How does a small helical protein hold on to a surface that is partly oily and partly charged? Nonpolar side chains gain from being buried, while polar groups that give up water need new partners. That is the problem posed by our target, a cyclic nucleotide-binding domain protein from Bacteriovoracales. Every structure and every effect on binding described here is computed, and none is measured.

The target sequence is: MNDFLNNEGPKPIKFKKGQVLYVEGEPSNYVYLIKSGIVKLIKEDAGRLVAIARLKDKEFIGLESFFSDSSRKESAVAVEETNAFMIKRNDLKGAMKTCPEWMNDLISLMSGRLENTMDILRAHRISDDLEQGFGFGQDEEVKIKKSLEEYKKKKGL

The starting binder, with 63 residues in three helices, is: SSISIILLKILKNNTSNEEKVRQAKEIEEELEKDENNSFSDLFIAQLAKVVILEAKLKKKLKS

Structure prediction before any mutation:
């Protein structure tokens, strides 16, 4: 598994600044592991966008909906040039089979805790208060909203 | 690994939030020092970050 980090596995996928990885409602058949760059996870709330995560290298994108076997519960957008490994469901499940039984308990706890944290961030809109760069700049939200709309039209969503 | 077992105990045990955050930060720092982290290590580090984020949110909401 860490062969991805050492360039012994498949090539990473490149995402340009502003490029959408996926949107809310899409099927969740894979996760990404960031090699370089920054991705923001975003939910729509009352016509506005709320940043619910800011992910960087060595972090996974899309774990919550993947482990819950549900559609994407958030949108993901590269906010700078990003290289990430795509890990398909079967490959991740295969890697998890070699893990101790406690890993299943950890996955269950992580999924529920992450979902709760994302709901708190959305409901209270406090992303800007957590750390610099977590929330949106004025122009950033507008650009991301446009990118999401264009992506949805392209995908028939 | 022993680090993974400690994190699991933190998440299940009835320890204080301050102690959970301290232990999660120690685990995160230890794993970030190693450039050859396994997939399990990266997964555990990301979960430790969720614990820290939860503590920040609870403190912010209490203010």

Each step edits the binder, and the result is compared with the template, the best design so far.

We begin with F43L, in helix 3. In a word, predicted binding is better. Phenylalanine lies against target F60, L63, F67, M103 and I107. Leucine keeps F60, L63 and M103 and adds M96, so a smaller, branched side chain may fit this nonpolar pocket more comfortably. The edit enters the template.

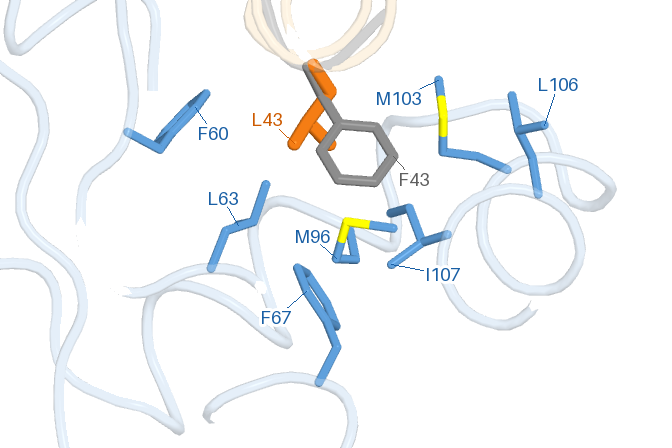
F43L beside target F60, L63, M96 and M103, with the old side chain gray, the new one orange and target residues blue. The close-ups each come from a single predicted structure, whose polar contacts are dashed; the text goes by what most predictions agree on, which may be fewer bonds.

Next comes E32Q+L53M, which is predicted to perform better than the template. In helix 2, Q32 sheds a negative charge and just grazes target K58. In helix 3, flexible M53 keeps target T117 and trades L121 for L130 and F134. Either edit could be responsible, and both are kept.

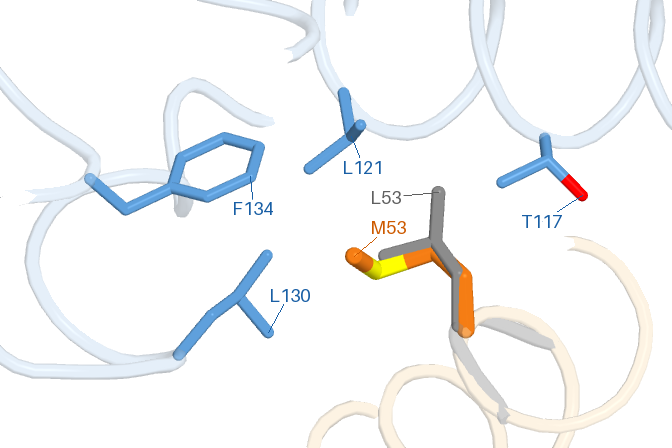
L53M with target T117, L121, L130 and F134.

For N36H+Q46G+K60L, the computed verdict is greatly reduced binding. The complex cannot be placed reliably, so we can only ask what is removed. Loop residue N36 contributes little contact, but in helix 3, Q46 hydrogen-bonds to the backbone of target F60 and K60 forms a salt bridge with target D129. Glycine also tends to destabilize helices. The template stands.

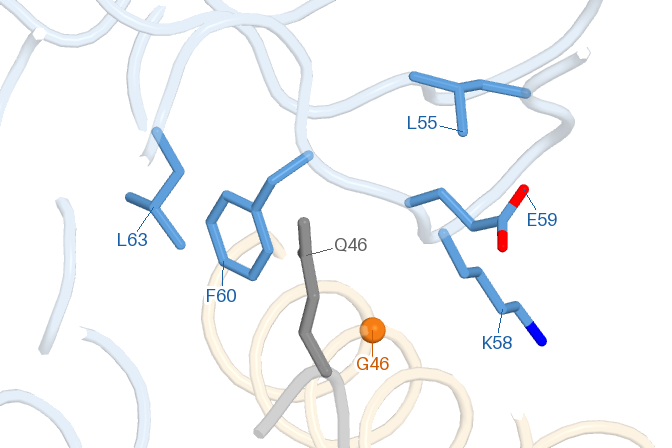
Q46G with target K58, E59, F60 and L63.

With N37T+L43Y+Q46V+V50Y, the predicted change in binding is a large decrease, again without a trustworthy arrangement. The edits replace loop residue N37 and Q46, which hydrogen-bond to target K58 and F60 respectively. They also put tyrosines where smaller side chains meet target M103 and M110. Crowding is plausible but unproven, and all are discarded.

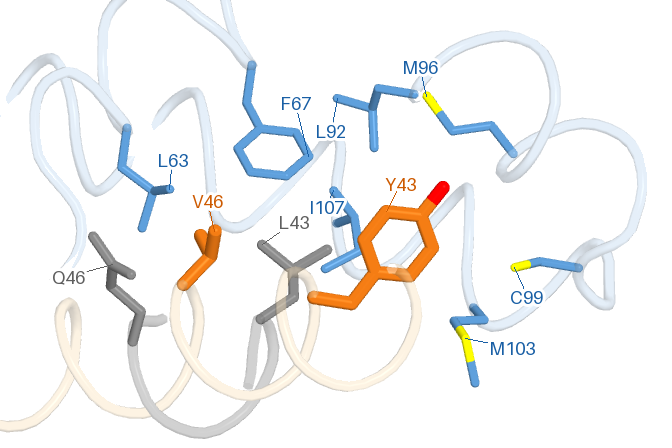
L43Y+Q46V with target L63, F67, M96, M103 and I107.

L42Q counts as strongly affinity-reducing in the prediction. This helix 3 leucine rests on target L33, K58 and F60, and with glutamine no dependable complex emerges. A polar amide is probably a poor cover for that largely nonpolar patch. Leucine stays.

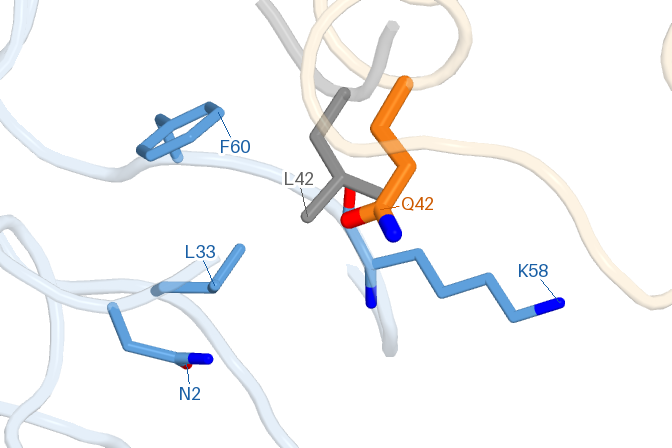
L42Q with target L33, K58 and F60.

E35D+L42R can be summed up as far worse for predicted binding. Loop residue D35 gains a salt bridge with target K58, while binder N37 loses its hydrogen bond there. R42 touches target L5, L33 and F60, bringing charge to the same oily patch, which may outweigh the new bridge. Neither edit is kept.

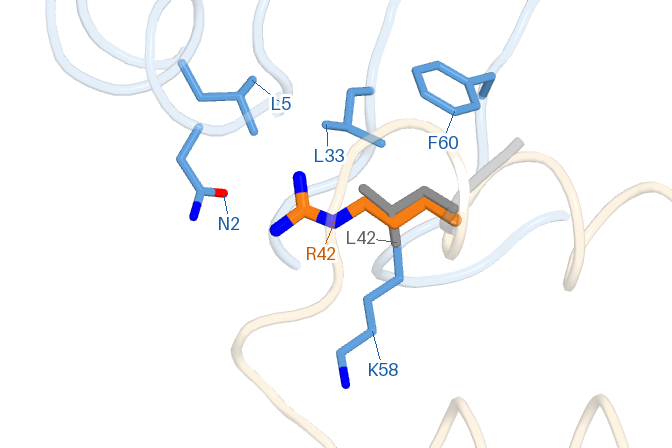
L42R with target L5, L33, K58 and F60.

E28Y+Q46Y+V51L+L57T is expected to outperform the template. In helix 2, Y28 exchanges a salt bridge with target K56 for a hydrogen bond to E59. Y46 gives up the backbone bond to target F60, but meets L63 and L114 and hydrogen-bonds to S111, a sensible use of an oily ring with a polar tip. Farther along helix 3, L51 settles against target M110, and the smaller T57 retains T117, I120 and L121. The credit cannot be divided, and all four go forward.

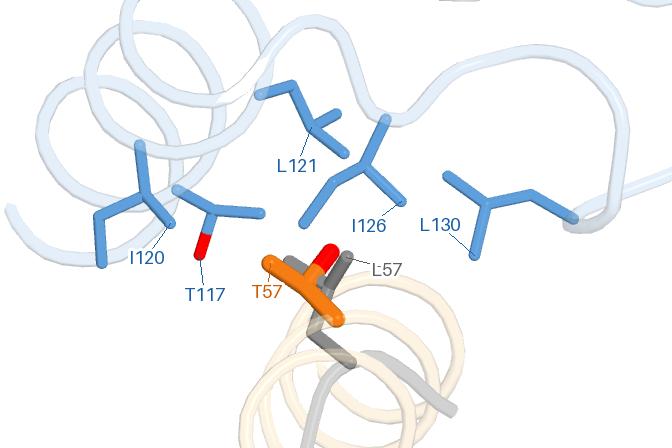
L57T with target T117, I120, L121, I126 and L130.

The modelled verdict on L31W+S38H+Y46T is much weaker binding, and the binder's position becomes uncertain. L31, in helix 2, bonds to target K58 through its backbone, and loop residue S38 only brushes target N2. Threonine is probably too short to span target L63, S111 and L114 as Y46 does, though the other edits may also hurt. All are dropped.

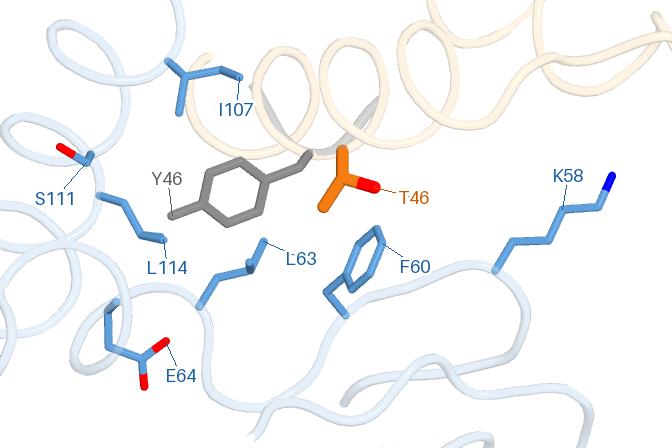
Y46T with target L63, I107, S111 and L114.

L42E brings a decrease in predicted binding. Glutamate still touches target K58 and F60 but loses L33, and binder N37 again loses its bond to K58. Amide, base and acid have now all fared poorly here, suggesting that the position needs hydrocarbon. The template keeps L42.

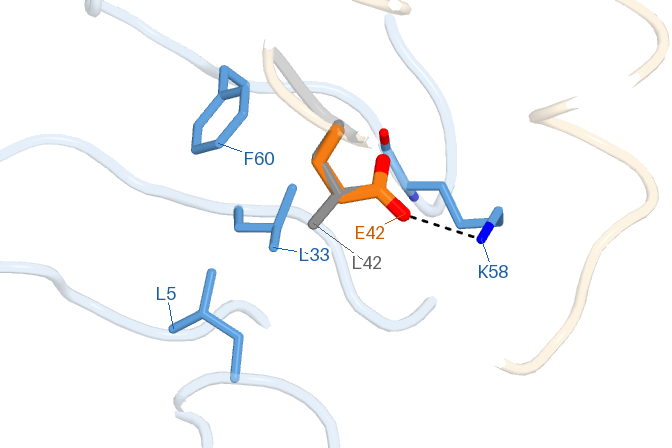
L42E with target L33, K58 and F60.

K56R registers as affinity-neutral in the prediction. This helix 3 lysine hardly reaches the target, whereas arginine hydrogen-bonds to the backbone of target D129 and L130. Such bonds at an exposed edge may merely replace bonds to water. The edit is left out.

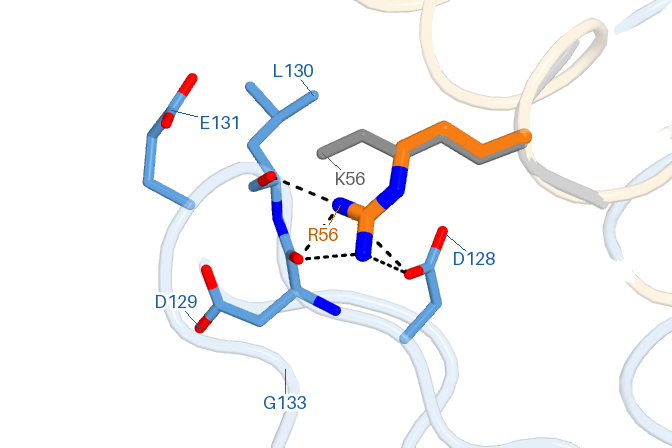
K56R with target D129, L130 and E131.

For T15L+N37F+F39L+S40E, predicted binding is, in short, much worse. Loop position 15 stays clear of the target, and F37 touches target K58 but cannot supply the side-chain hydrogen bond of asparagine. Early in helix 3, L39 loses the ring's contacts with target F60 and L92, while E40 sets a charge against target M103. Several causes are possible, and the set is rejected.

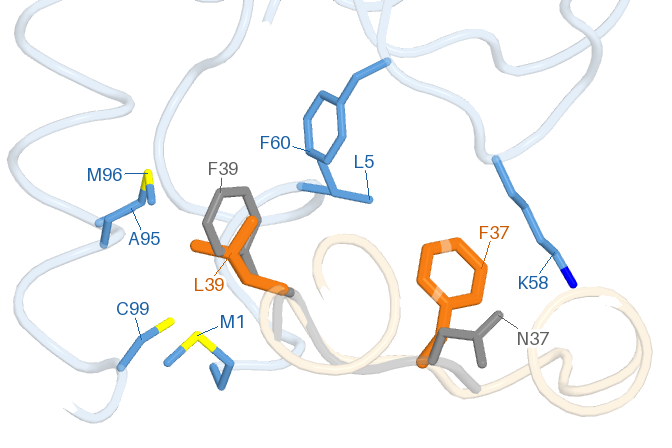
F39L+N37F with target L5, K58, F60, A95 and M96.

The S4P form is computed to bind on a par with the template. Serine, near the start of helix 1, touches target W102, and proline makes no lasting contact. That touch seems to be worth little, but without a gain the template keeps serine.

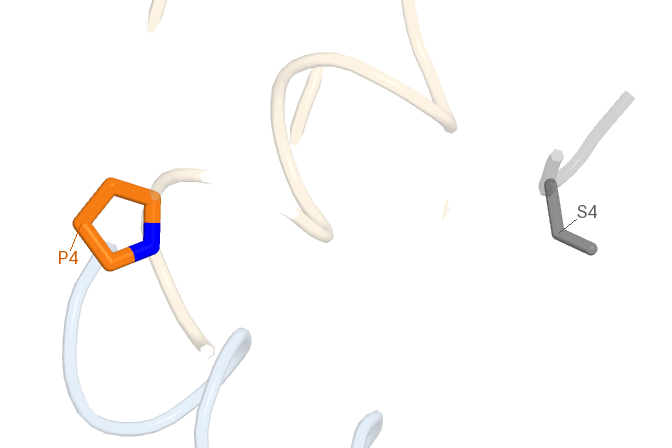
S4P, with the old binder laid onto the new pose and no target residue close enough to draw.

On L7F, the predicted verdict is improved binding. Leucine at this helix 1 position has no persistent partner, whereas phenylalanine reaches target L106. The larger ring probably buries additional nonpolar surface, and it joins the template.

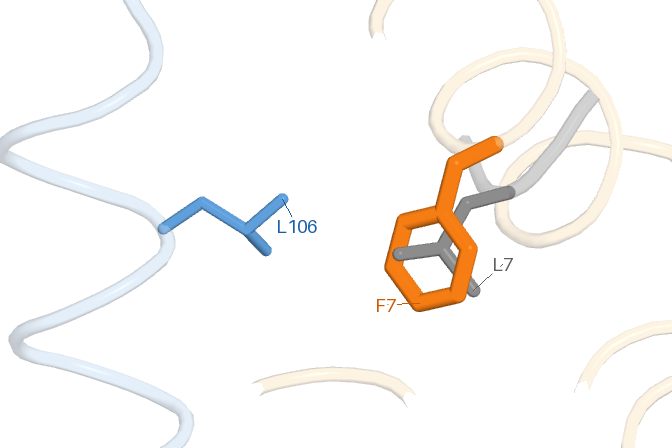
L7F with target L106.

L11F+L47A makes essentially no change to expected binding. In helix 1, F11 extends beyond target L106 to L109 and M110. In helix 3, A47 keeps target M110 but loses L106 and I107. Gain and loss may cancel, or both may be small. Neither is adopted.

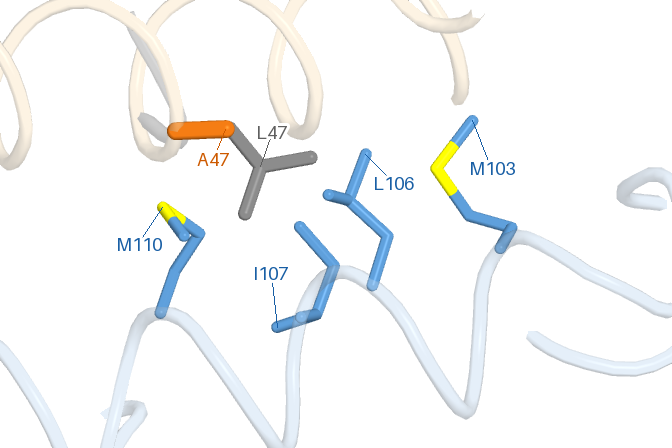
L47A with target L106, I107 and M110.

L31I+M53L is also classed as neutral for predicted affinity. I31 preserves the bond to target K58, as one might expect of a backbone interaction. Binder position 53 shifts from target A53 and L114 to T117, L121 and F134, apparently exchanging one adequate nonpolar contact surface for another. The template is unchanged.

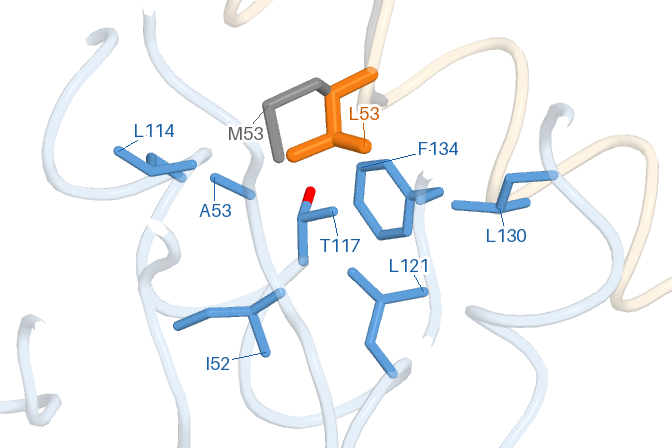
M53L with target A53, L114, T117, L121 and F134.

For A45I+L47S+K60R, all in helix 3, the word is better, as predicted binding goes. I45 reaches target K58, which alanine does not, while S47 retains target M110 and gives up L106 and I107. R60 leaves the lysine's partner, target D129, to lie against I126 and form a salt bridge with D128. Binder Q32 also gains hydrogen bonds to target D57 and E59. No edit is isolated, and all three are carried forward.

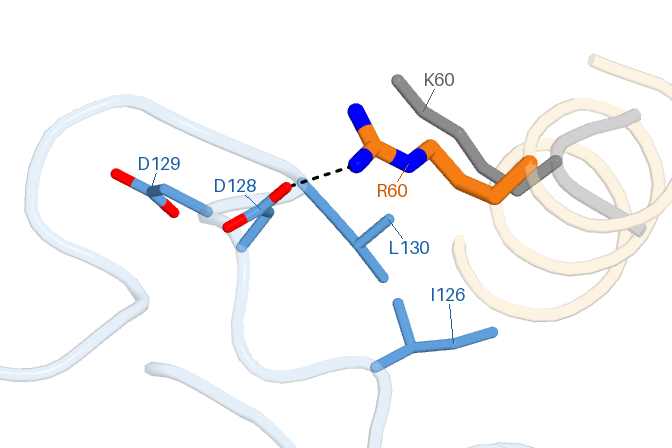
K60R with target I126, D128 and D129.

S4P+S47A+K56R is modelled as performing about as well as the template. P4 touches target W102 as serine does, A47 adds target L106, and R56 only skims target D128 and E131. Binder Y46 loses its hydrogen bond to target S111 but stays against it, so that bond may not be decisive by itself. These edits are set aside.

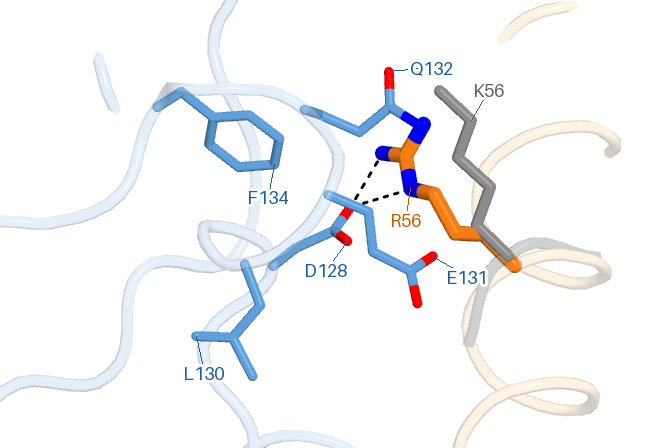
K56R with target D128, L130 and E131.

The computed verdict on K25Q is unchanged binding. Neither side chain at this helix 2 position holds a contact with the target, which fits the lack of effect. Lysine remains.

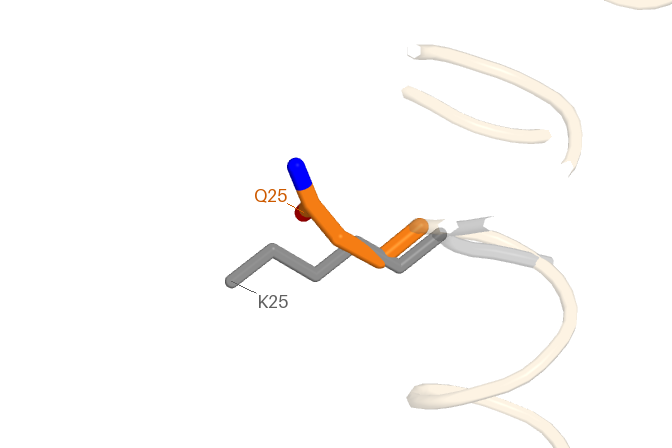
K25Q, with no target residue close enough to draw.

N37D+F39W+Y46L produces a large decrease in predicted binding. D37 forms a salt bridge with target K58, but the bulkier W39 loses target F4, A95, M96 and C99. L46 retains only target L63, giving up F60, I107, S111 and L114. The lost packing probably outweighs the ion pair, and the edits are discarded.

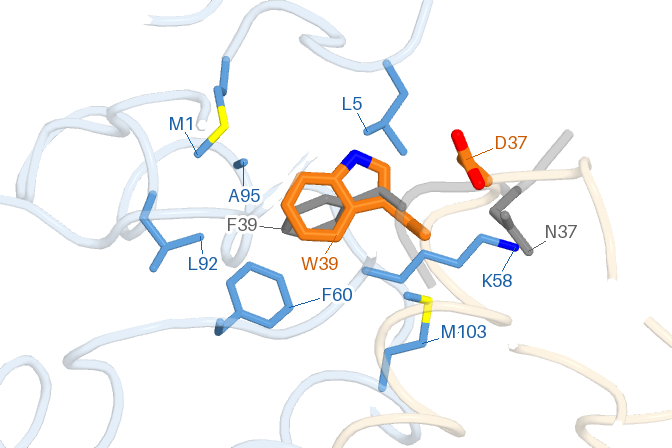
F39W+N37D with target K58, F60, L92 and A95.

The best design overall is the template formed at A45I+L47S+K60R. It also carries L7F, E28Y, E32Q, F43L, Q46Y, V51L, L53M and L57T. It is predicted to bind far better than the starting design, with a confidently modelled interface.

Its sequence is: SSISIIFLKILKNNTSNEEKVRQAKEIYEELQKDENNSFSDLLIIYSAKVLIMEAKTKKRLKS

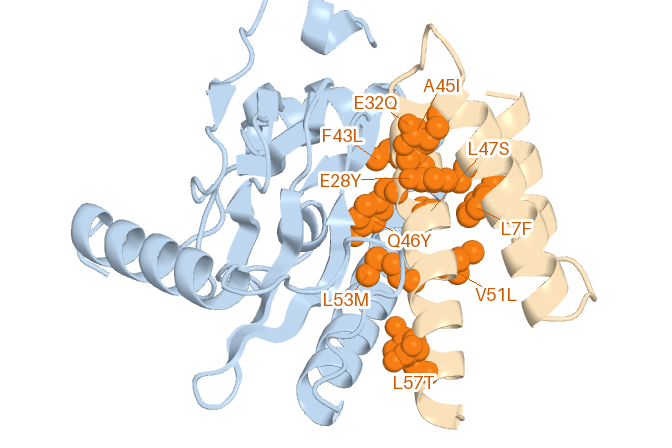
The final complex, with the target pale blue, the binder pale orange and side chains that differ from the start as orange spheres.

What does this target want? The predictions favor a nonpolar face on binder helix 3, with L42 over target L33 and F60, and L43 rather than phenylalanine against target M96 and M103. They also favor a ring at binder position 7 to reach target L106. Binder F39, against target F60, L92 and M96, and Y46, spanning target L63, S111 and L114, appear central too, although both are only ever edited alongside other positions.

Around this core, the favored design offers polar partners. Binder Y28, Q32 and N37 hydrogen-bond to the target's D57 to E59 stretch, and binder K49, E54 and R60 pair with target E59, R113 and D128, respectively. Binder position 47 tolerates small side chains, and the edits tried at 4, 25 and 56 matter little. The predictions argue most clearly against polar or charged residues at binder position 42, and more tentatively against resizing F39 or shortening Y46. An added salt bridge should not be expected to make up for a disturbed nonpolar core.